The target was prefoldin subunit beta from an unclassified Methanosphaera.

Target sequence: MDMPQNVQEQLNQFQQVQQQAQSIAMQKQTVTLQINEAKKALDELSKTDDDRDVYRTSGPLLIKTTKADSESELKDNIEMLEIRQKTIEKQEKRIASRLEELQESLQSAMNQMQQ

Starting minibinder: SFRERVEELRSELEEVGATATTPVARHLASRIRELEEKALAVEDPDLEGIAAVAAEVEAFWEQVRRSPVPLDDQVRRLLEIADELIEVLQEAAS

Predicted structure:
């Protein structure tokens, strides 16, 4: 279909931003799952006796550690992931707003084309 | 422009780096400064180049998260700067 250059450009932008929206939604899902997994681990660790042996992985190694160190590392990890989550949510809102603007512009351009 | 926003983040980075009290914080600030320089070196309108630097900053952020670096106030501030850099670059590449 031969479309005006303005309409074709807006359609391309809409499709590009739509792909970005899909990508950010997947990133959000991944970070949310990581946070939930870390919070579950922290909750389970909090129910363990302080003197029980605790292990963490470091590449192929299993390294003995303490409950206190493990709790601190989990809390730091959760906080870092929450920083990332806030940025992803901010990006998601911007992408959603951009998508709405492009949808309106594309509809207007398509209406003018039919006139 | 993204360049102006990156330069603003550079000013924040210089402030944290000047007051850094640990070798870890100074090292992280140096790594972030290198990434900001790469971002500023990308020619307009090289959207793929901008996206590539954003991916590098994401990889750096993930590397720090997986490292046994304690999250003190300076490290937290540096990670927030890196995360804002990702946002600026991803927005510019869109």
């Amino acid at each position: 279909m031969d479309m005006p250059q303005n309409v074709q450009e807006q359609l391309n932008q809409f499709q590009q931003v739509q792909q970005q929206a899909q990508s950010i939604a997947m990133q959000k899902q991944t970070v949310t799952l990581q946070i939930n997994e870390a919070k579950k681990a922290l909750d389970e660790l909090s129910k363990t006796d302080d003197d029980r042996d605790v292990y963490r992985t470091s590449g192929p190694l299993l390294i003995k550690t303490t409950k206190a160190d493990s709790e601190s590392e989990l809390k730091d990890n959760i906080e870092m992931l929450e920083i990332r989550q806030k940025t992803i949510e901010k990006q998601e809102k911007r992408i959603a707003s951009r998508l709405e603007e492009l949808q309106e512009s594309l509809q207007s351009a398509m209406n003018q084309m039919q006139q | 422009s993204f360049r102006e926003r990156v330069e603003e983040l550079r000013s924040e980075l210089e402030e944290v780096g000047a007051t850094a009290t640990t070798p870890v914080a100074r090292h992280l600030a140096s790594r972030i400064r290198e990434l900001e320089e790469k971002a500023l070196a990308v020619e307009d309108p090289d959207l793929e180049g901008i996206a590539a630097v954003a991916a590098e900053v994401e990889a750096f952020w993930e590397q720090v998260r997986r490292s046994p670096v304690p999250l003190d106030d300076q490290v937290r501030r540096l990670l927030e700067i890196a995360d804002e850099l990702i946002e600026v670059l991803q927005e510019a590449a869109s």

All structures and binding outcomes here were computed, with no affinity measurements behind them.

## Mutant 1: R76S

Arg76, in the binder's fourth helix, formed a salt bridge with target Glu79. With serine there, predicted binding was weaker, and the starting design remained the running best. The mutant could not be placed reliably on the target, but serine presumably lacked both the reach and the charge to pair with Glu79.

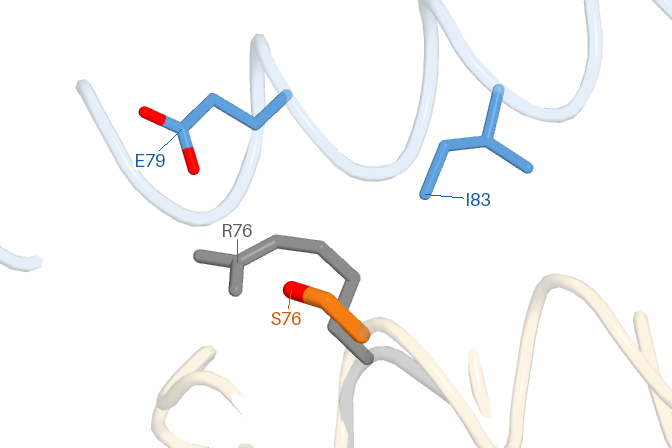
R76S beside target Glu79 and Ile83, with the old side chain gray, the new one orange and target residues blue. Each close-up shows one of several predicted models, with close polar atoms joined by dashes; a bond that most other predictions lack is treated as absent in the text.

## Mutant 2: E58Q and R65K

Both substitutions lay in the binder's third helix. Glu58 formed a salt bridge with target Arg84, while Arg65 hydrogen-bonded to target Asn77 and lay against Met80 and Leu81. The pair was predicted to be deleterious and was dropped. Glutamine removed a charge and lysine offered fewer hydrogen-bond donors, but the binding mode was uncertain and neither could be blamed individually.

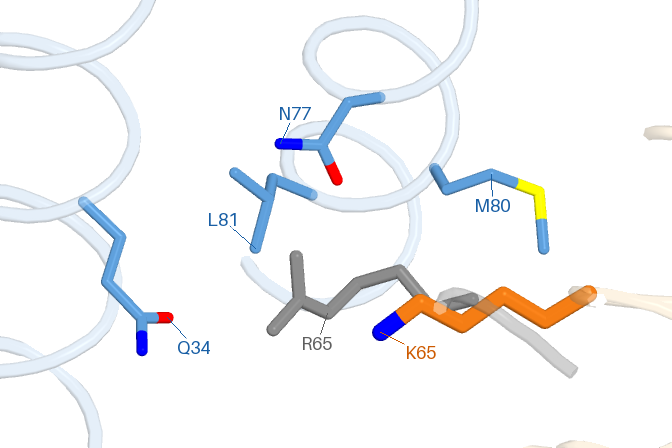
R65K with target Gln34, Asn77, Met80 and Leu81.

## Mutant 3: E58D

This substitution shortened binder Glu58, the partner of target Arg84, by one methylene. The modelled interface improved, making this the running best. Asp58 kept the salt bridge, so the contacts did not explain the gain, although a shorter side chain may have had less freedom to lose on binding.

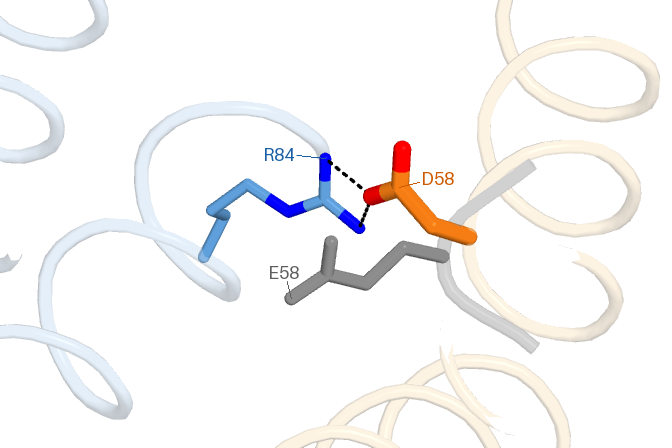
E58D with target Arg84.

## Mutant 4: P70V

Pro70, in the binder loop between the third and fourth helices, only grazed target Asp76. Valine made predicted binding much weaker and was discarded. No dependable pose emerged. Proline's ring restricts the backbone, so it may have been holding the neighbouring binder Leu71 in position.

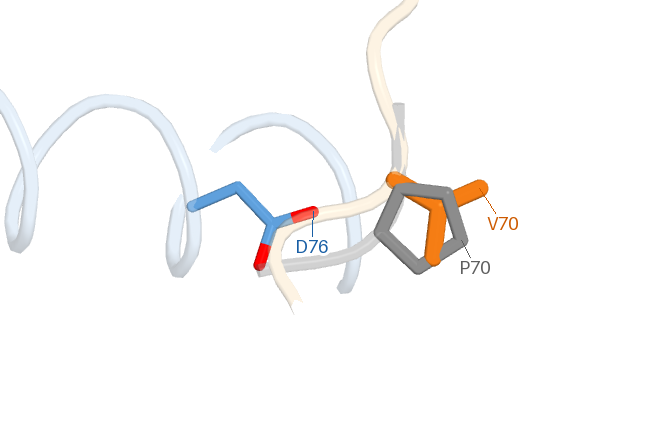
P70V with target Asp76.

## Mutant 5: R65N

Binder Arg65, which touched target Asn77, Met80 and Leu81, was now changed on its own. The modelled interface deteriorated sharply, leaving the running best unchanged and the mutant's placement unresolved. Asparagine can hydrogen-bond, but it was probably too short to reach Asn77 while covering the two hydrophobic residues.

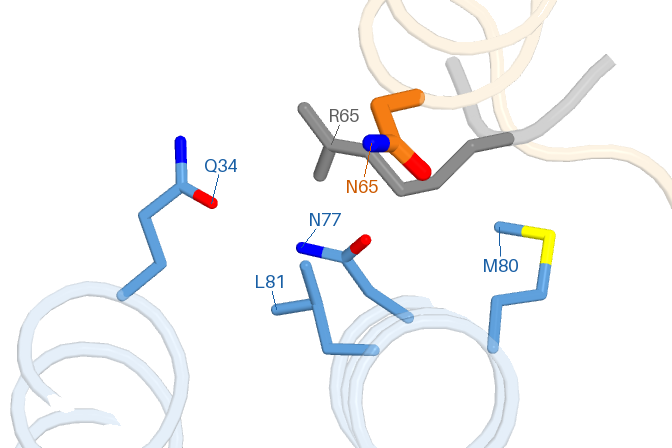
R65N with target Gln34, Asn77, Met80 and Leu81.

## Mutant 6: E84D

Glu84, in the binder's fourth helix, made only marginal contact with target Lys90. Aspartate was predicted to be strongly deleterious and was not kept. There was no trustworthy pose, and so light a contact hardly explained the loss. Shorter reach or aspartate's poorer helix propensity might have contributed.

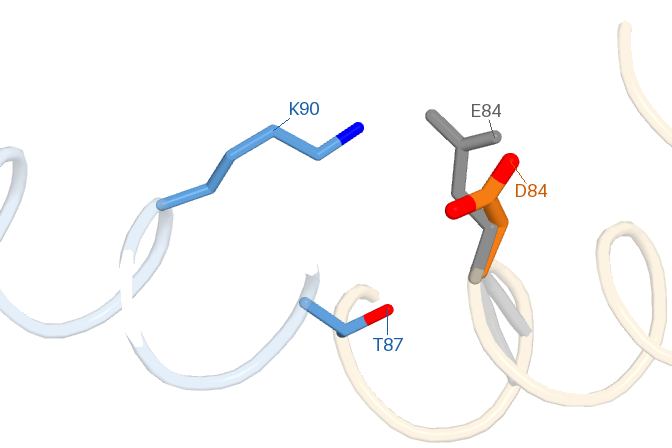
E84D laid onto the earlier design's pose, with target Thr87 and Lys90.

## Mutant 7: L71I

Binder Leu71 rested against target Asp76, Glu79 and Met80 from the loop. Predicted binding was far weaker with its isomer, so leucine stayed. The mutant's orientation was uncertain. Isoleucine branches closer to the backbone, which may have spoiled the fit or altered the loop despite similar hydrophobicity.

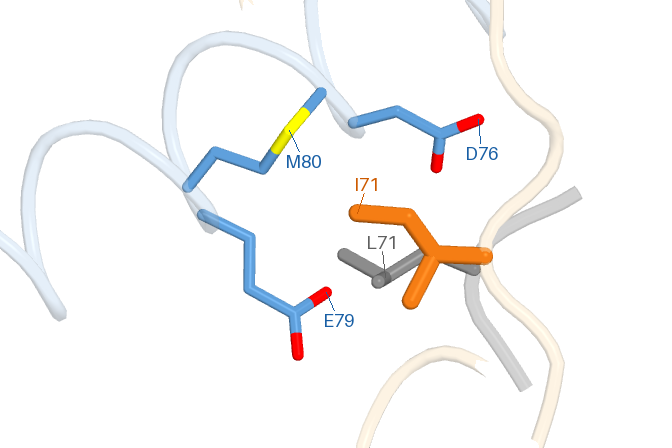
L71I with target Asp76, Glu79 and Met80.

## Mutant 8: R5E and R65A

Arg5, in the binder's first helix, sat near the like-charged target Arg94, and binder Arg65 spanned target Asn77, Met80 and Leu81. The modelled interface deteriorated badly, and both substitutions were dropped. No clear binding mode remained. Removing most of the Arg65 side chain was a plausible cause, and could have hidden any benefit of reversing the charge at position 5.

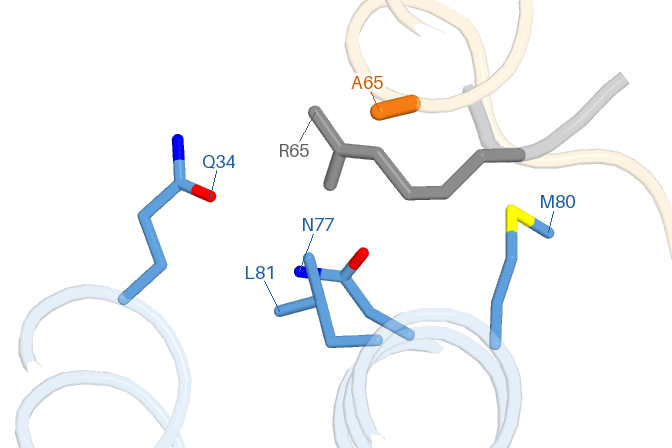
R65A with target Gln34, Asn77, Met80 and Leu81.

## Mutant 9: P68G

Pro68, in the binder loop, had no persistent contact with the target. Glycine was predicted to be beneficial and joined Asp58 in the running best. It made no lasting contact either, so the effect was presumably indirect, perhaps through a backbone that let the loop settle more comfortably.

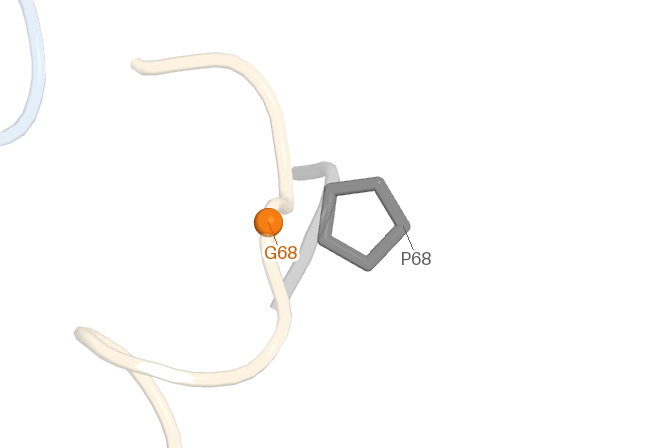
P68G, with no target residue close enough to be drawn.

## Mutant 10: E91Q

Glu91, late in the binder's fourth helix, formed a salt bridge with target Arg94. The substitution was predicted to be neutral and was not adopted. Gln91 hydrogen-bonded to the same arginine, suggesting that an uncharged polar partner was enough there.

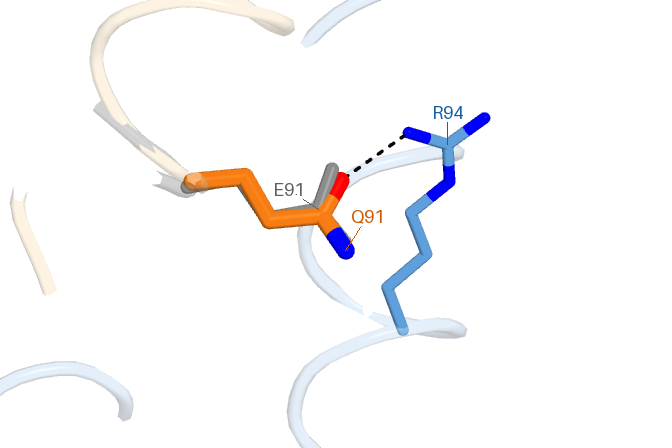
E91Q with target Arg94.

## Mutant 11: R65Y and R76D

This mutant replaced binder Arg65, which contacted target Asn77, Met80 and Leu81, and binder Arg76, which paired with target Glu79. Predicted binding was much weaker, and the running best stood. No credible pose was found. Binder Asp76 could have repelled Glu79, but its effect could not be separated from the tyrosine's.

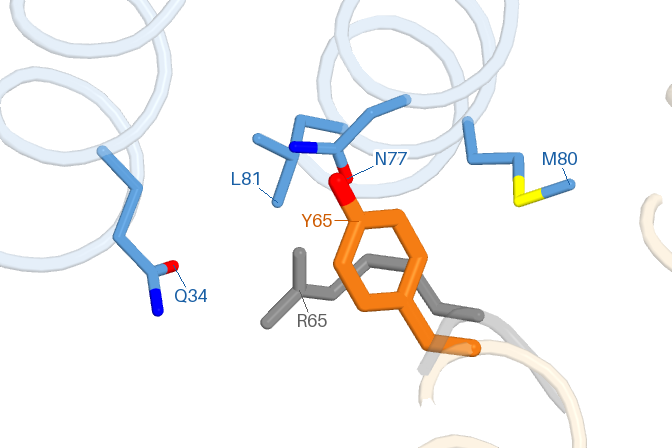
R65Y laid onto the earlier design's pose, with target Gln34, Asn77, Met80 and Leu81.

## Mutant 12: E87M

Glu87, in the binder's fourth helix, lay against target Thr87 and Gln91 and formed a salt bridge with Arg94. With methionine, the modelled interface improved, and the substitution was carried forward.

Met87 retained only the Gln91 contact. Elsewhere, binder Trp61 gained contact with target Leu81, binder Arg76 met target Ile83, and binder Gln90 hydrogen-bonded to target Gln27. Hydrogen bonds from the binder's Leu71 backbone to target Asp76 and from binder Asp83 to target Thr87 disappeared. A flexible nonpolar side chain may have allowed a better overall fit that outweighed the lost salt bridge.

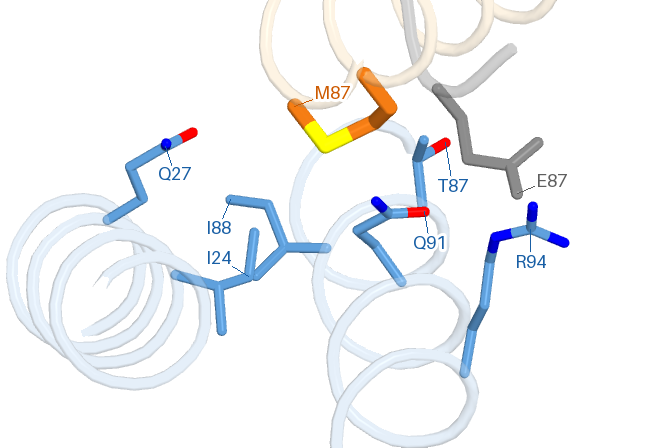
E87M with target Ile24, Gln27, Thr87, Ile88, Gln91 and Arg94.

## Mutant 13: R65Y

Tyrosine alone now replaced binder Arg65, which hydrogen-bonded to target Asn77 and nestled against it, Met80 and Leu81. This was predicted to be strongly deleterious, so arginine stayed.

Tyr65 touched the same residues but lost the hydrogen bond. Binder Trp61, Gln90 and Glu91 also lost their respective contacts with target Leu81, Gln27 and Gln91. Covering this patch was apparently insufficient without arginine's flexible stem and hydrogen-bonding tip.

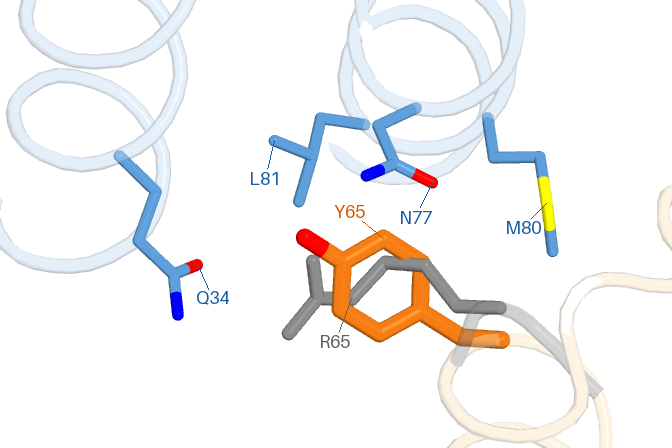
R65Y with target Gln34, Asn77, Met80 and Leu81.

## Mutant 14: Q90M

Gln90, in the binder's fourth helix, hydrogen-bonded to target Gln27. Methionine made predicted binding weaker and was set aside. Met90 merely brushed Gln27, and binder Arg76 left target Ile83, although binder Asp83 regained its hydrogen bond to target Thr87. The target's amide probably preferred a polar partner.

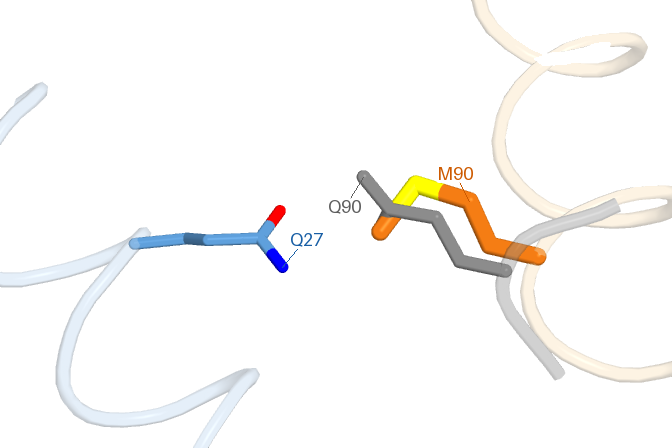
Q90M with target Gln27.

## Mutant 15: D58Y

Binder Asp58 formed a salt bridge with target Arg84. With tyrosine, predicted binding was essentially unchanged, and the running best kept aspartate. Tyr58 leaned against Arg84, while binder Asp83 gained a hydrogen bond to that arginine's backbone. These contacts may have offset the lost charge pair, as aromatic rings often associate well with arginine.

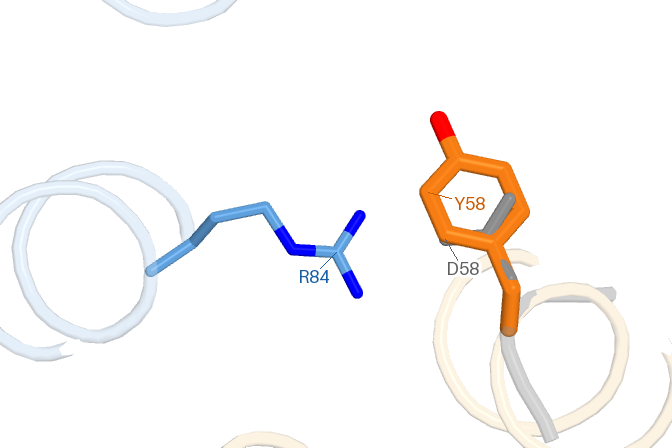
D58Y with target Arg84.

## Mutant 16: R76Y

Binder Arg76 paired with target Glu79 and by now also touched target Ile83. The modelled interface deteriorated severely with tyrosine, which was rejected. The complex was too uncertain to assign new contacts. As with serine, the missing positive charge was a likely cause, and bulk did not appear to compensate.

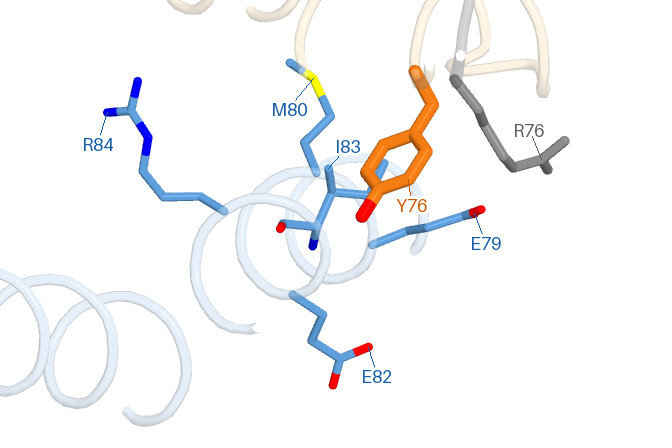
R76Y laid onto the earlier design's pose, with target Glu79, Met80, Glu82, Ile83 and Arg84.

## Mutant 17: I86V

Ile86, in the binder's fourth helix, only skimmed target Arg84. Trimming it to valine made predicted binding far weaker, so isoleucine was retained.

The binder shifted, leaving Val86 in faint contact with target Gln91. Binder Trp61 moved from target Leu81 to Ile83, binder Leu71 left target Asp76, and the salt bridge between binder Glu84 and target Lys90 broke. New contacts from binder Leu47 to target Gln19 and binder Asp83 to target Thr87 did not compensate. Ile86 may have helped seat the helix.

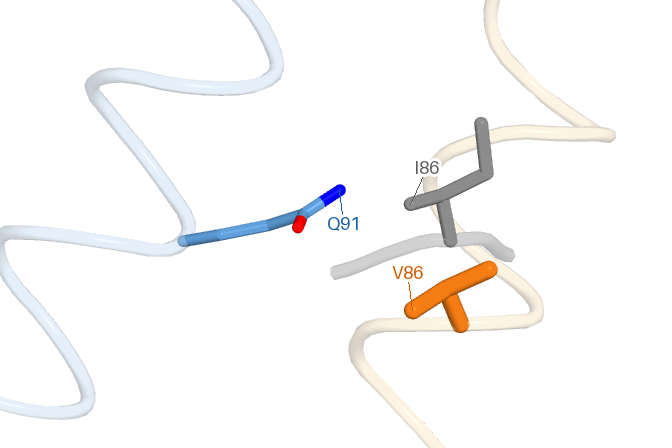
I86V with target Gln91, the old binder laid onto the new pose.

## Mutant 18: W61F and D83S

Trp61, in the binder's third helix, contacted target Met80, Leu81 and Arg84. Asp83, in its fourth, lay against target Arg84 and Thr87 and formed a salt bridge with the arginine. Together the substitutions were predicted to be beneficial, and both were kept.

Phe61 covered target Met80, Ile83 and Arg84, while Ser83 hydrogen-bonded to Arg84 and Thr87. The binder's Leu71 backbone regained its hydrogen bond to target Asp76, and binder Ile86 and Met87 settled against target Arg84 and Lys90, respectively. Binder Asp58 lost its salt bridge, and binder Arg76 and Glu91 lost contacts with target Ile83 and Gln91. Smaller side chains may have permitted a closer fit, though neither substitution was tested alone.

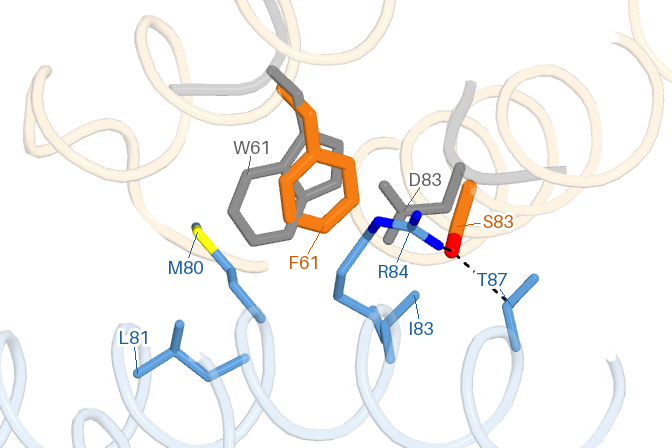
W61F and D83S with target Met80, Leu81, Ile83, Arg84 and Thr87.

## The resulting design and the target's preferences

Mutant 18 was the overall best, carrying E58D, W61F, P68G, D83S and E87M. Its predicted binding was far stronger than the starting design's, with a confidently modelled interface.

Final sequence: SFRERVEELRSELEEVGATATTPVARHLASRIRELEEKALAVEDPDLEGIAAVAAEVDAFFEQVRRSGVPLDDQVRRLLEIASELIMVLQEAAS

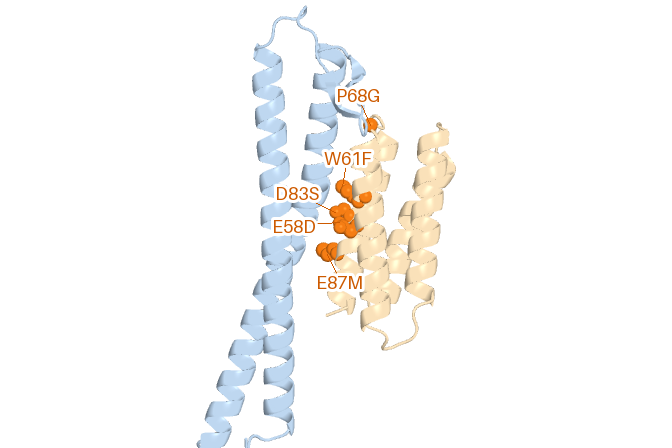
The final complex, with the target pale blue, the binder pale orange and side chains that differ from the start as orange spheres.

The predictions favored covering the target's helical patch around Met80 with binder Leu71, Leu79 and an aromatic residue at 61, flanked by arginines at 65 and 76 for target Asn77 and Glu79. Further along, they favored methionine at binder 87 against target Lys90 and Gln91, and a hydrogen-bonding glutamine at binder 90 for target Gln27. Serine at binder 83 suited target Arg84 and Thr87, at least alongside Phe61.

Charge seemed less important at binder 58, where aspartate and tyrosine fared alike, and at 91, where glutamine matched glutamate. The predictions argued against replacing Arg65 or Arg76, and against assuming that conservative substitutions were safe at binder Leu71, Glu84 or Ile86. In the binder loop, they favored glycine at 68 but keeping proline at 70.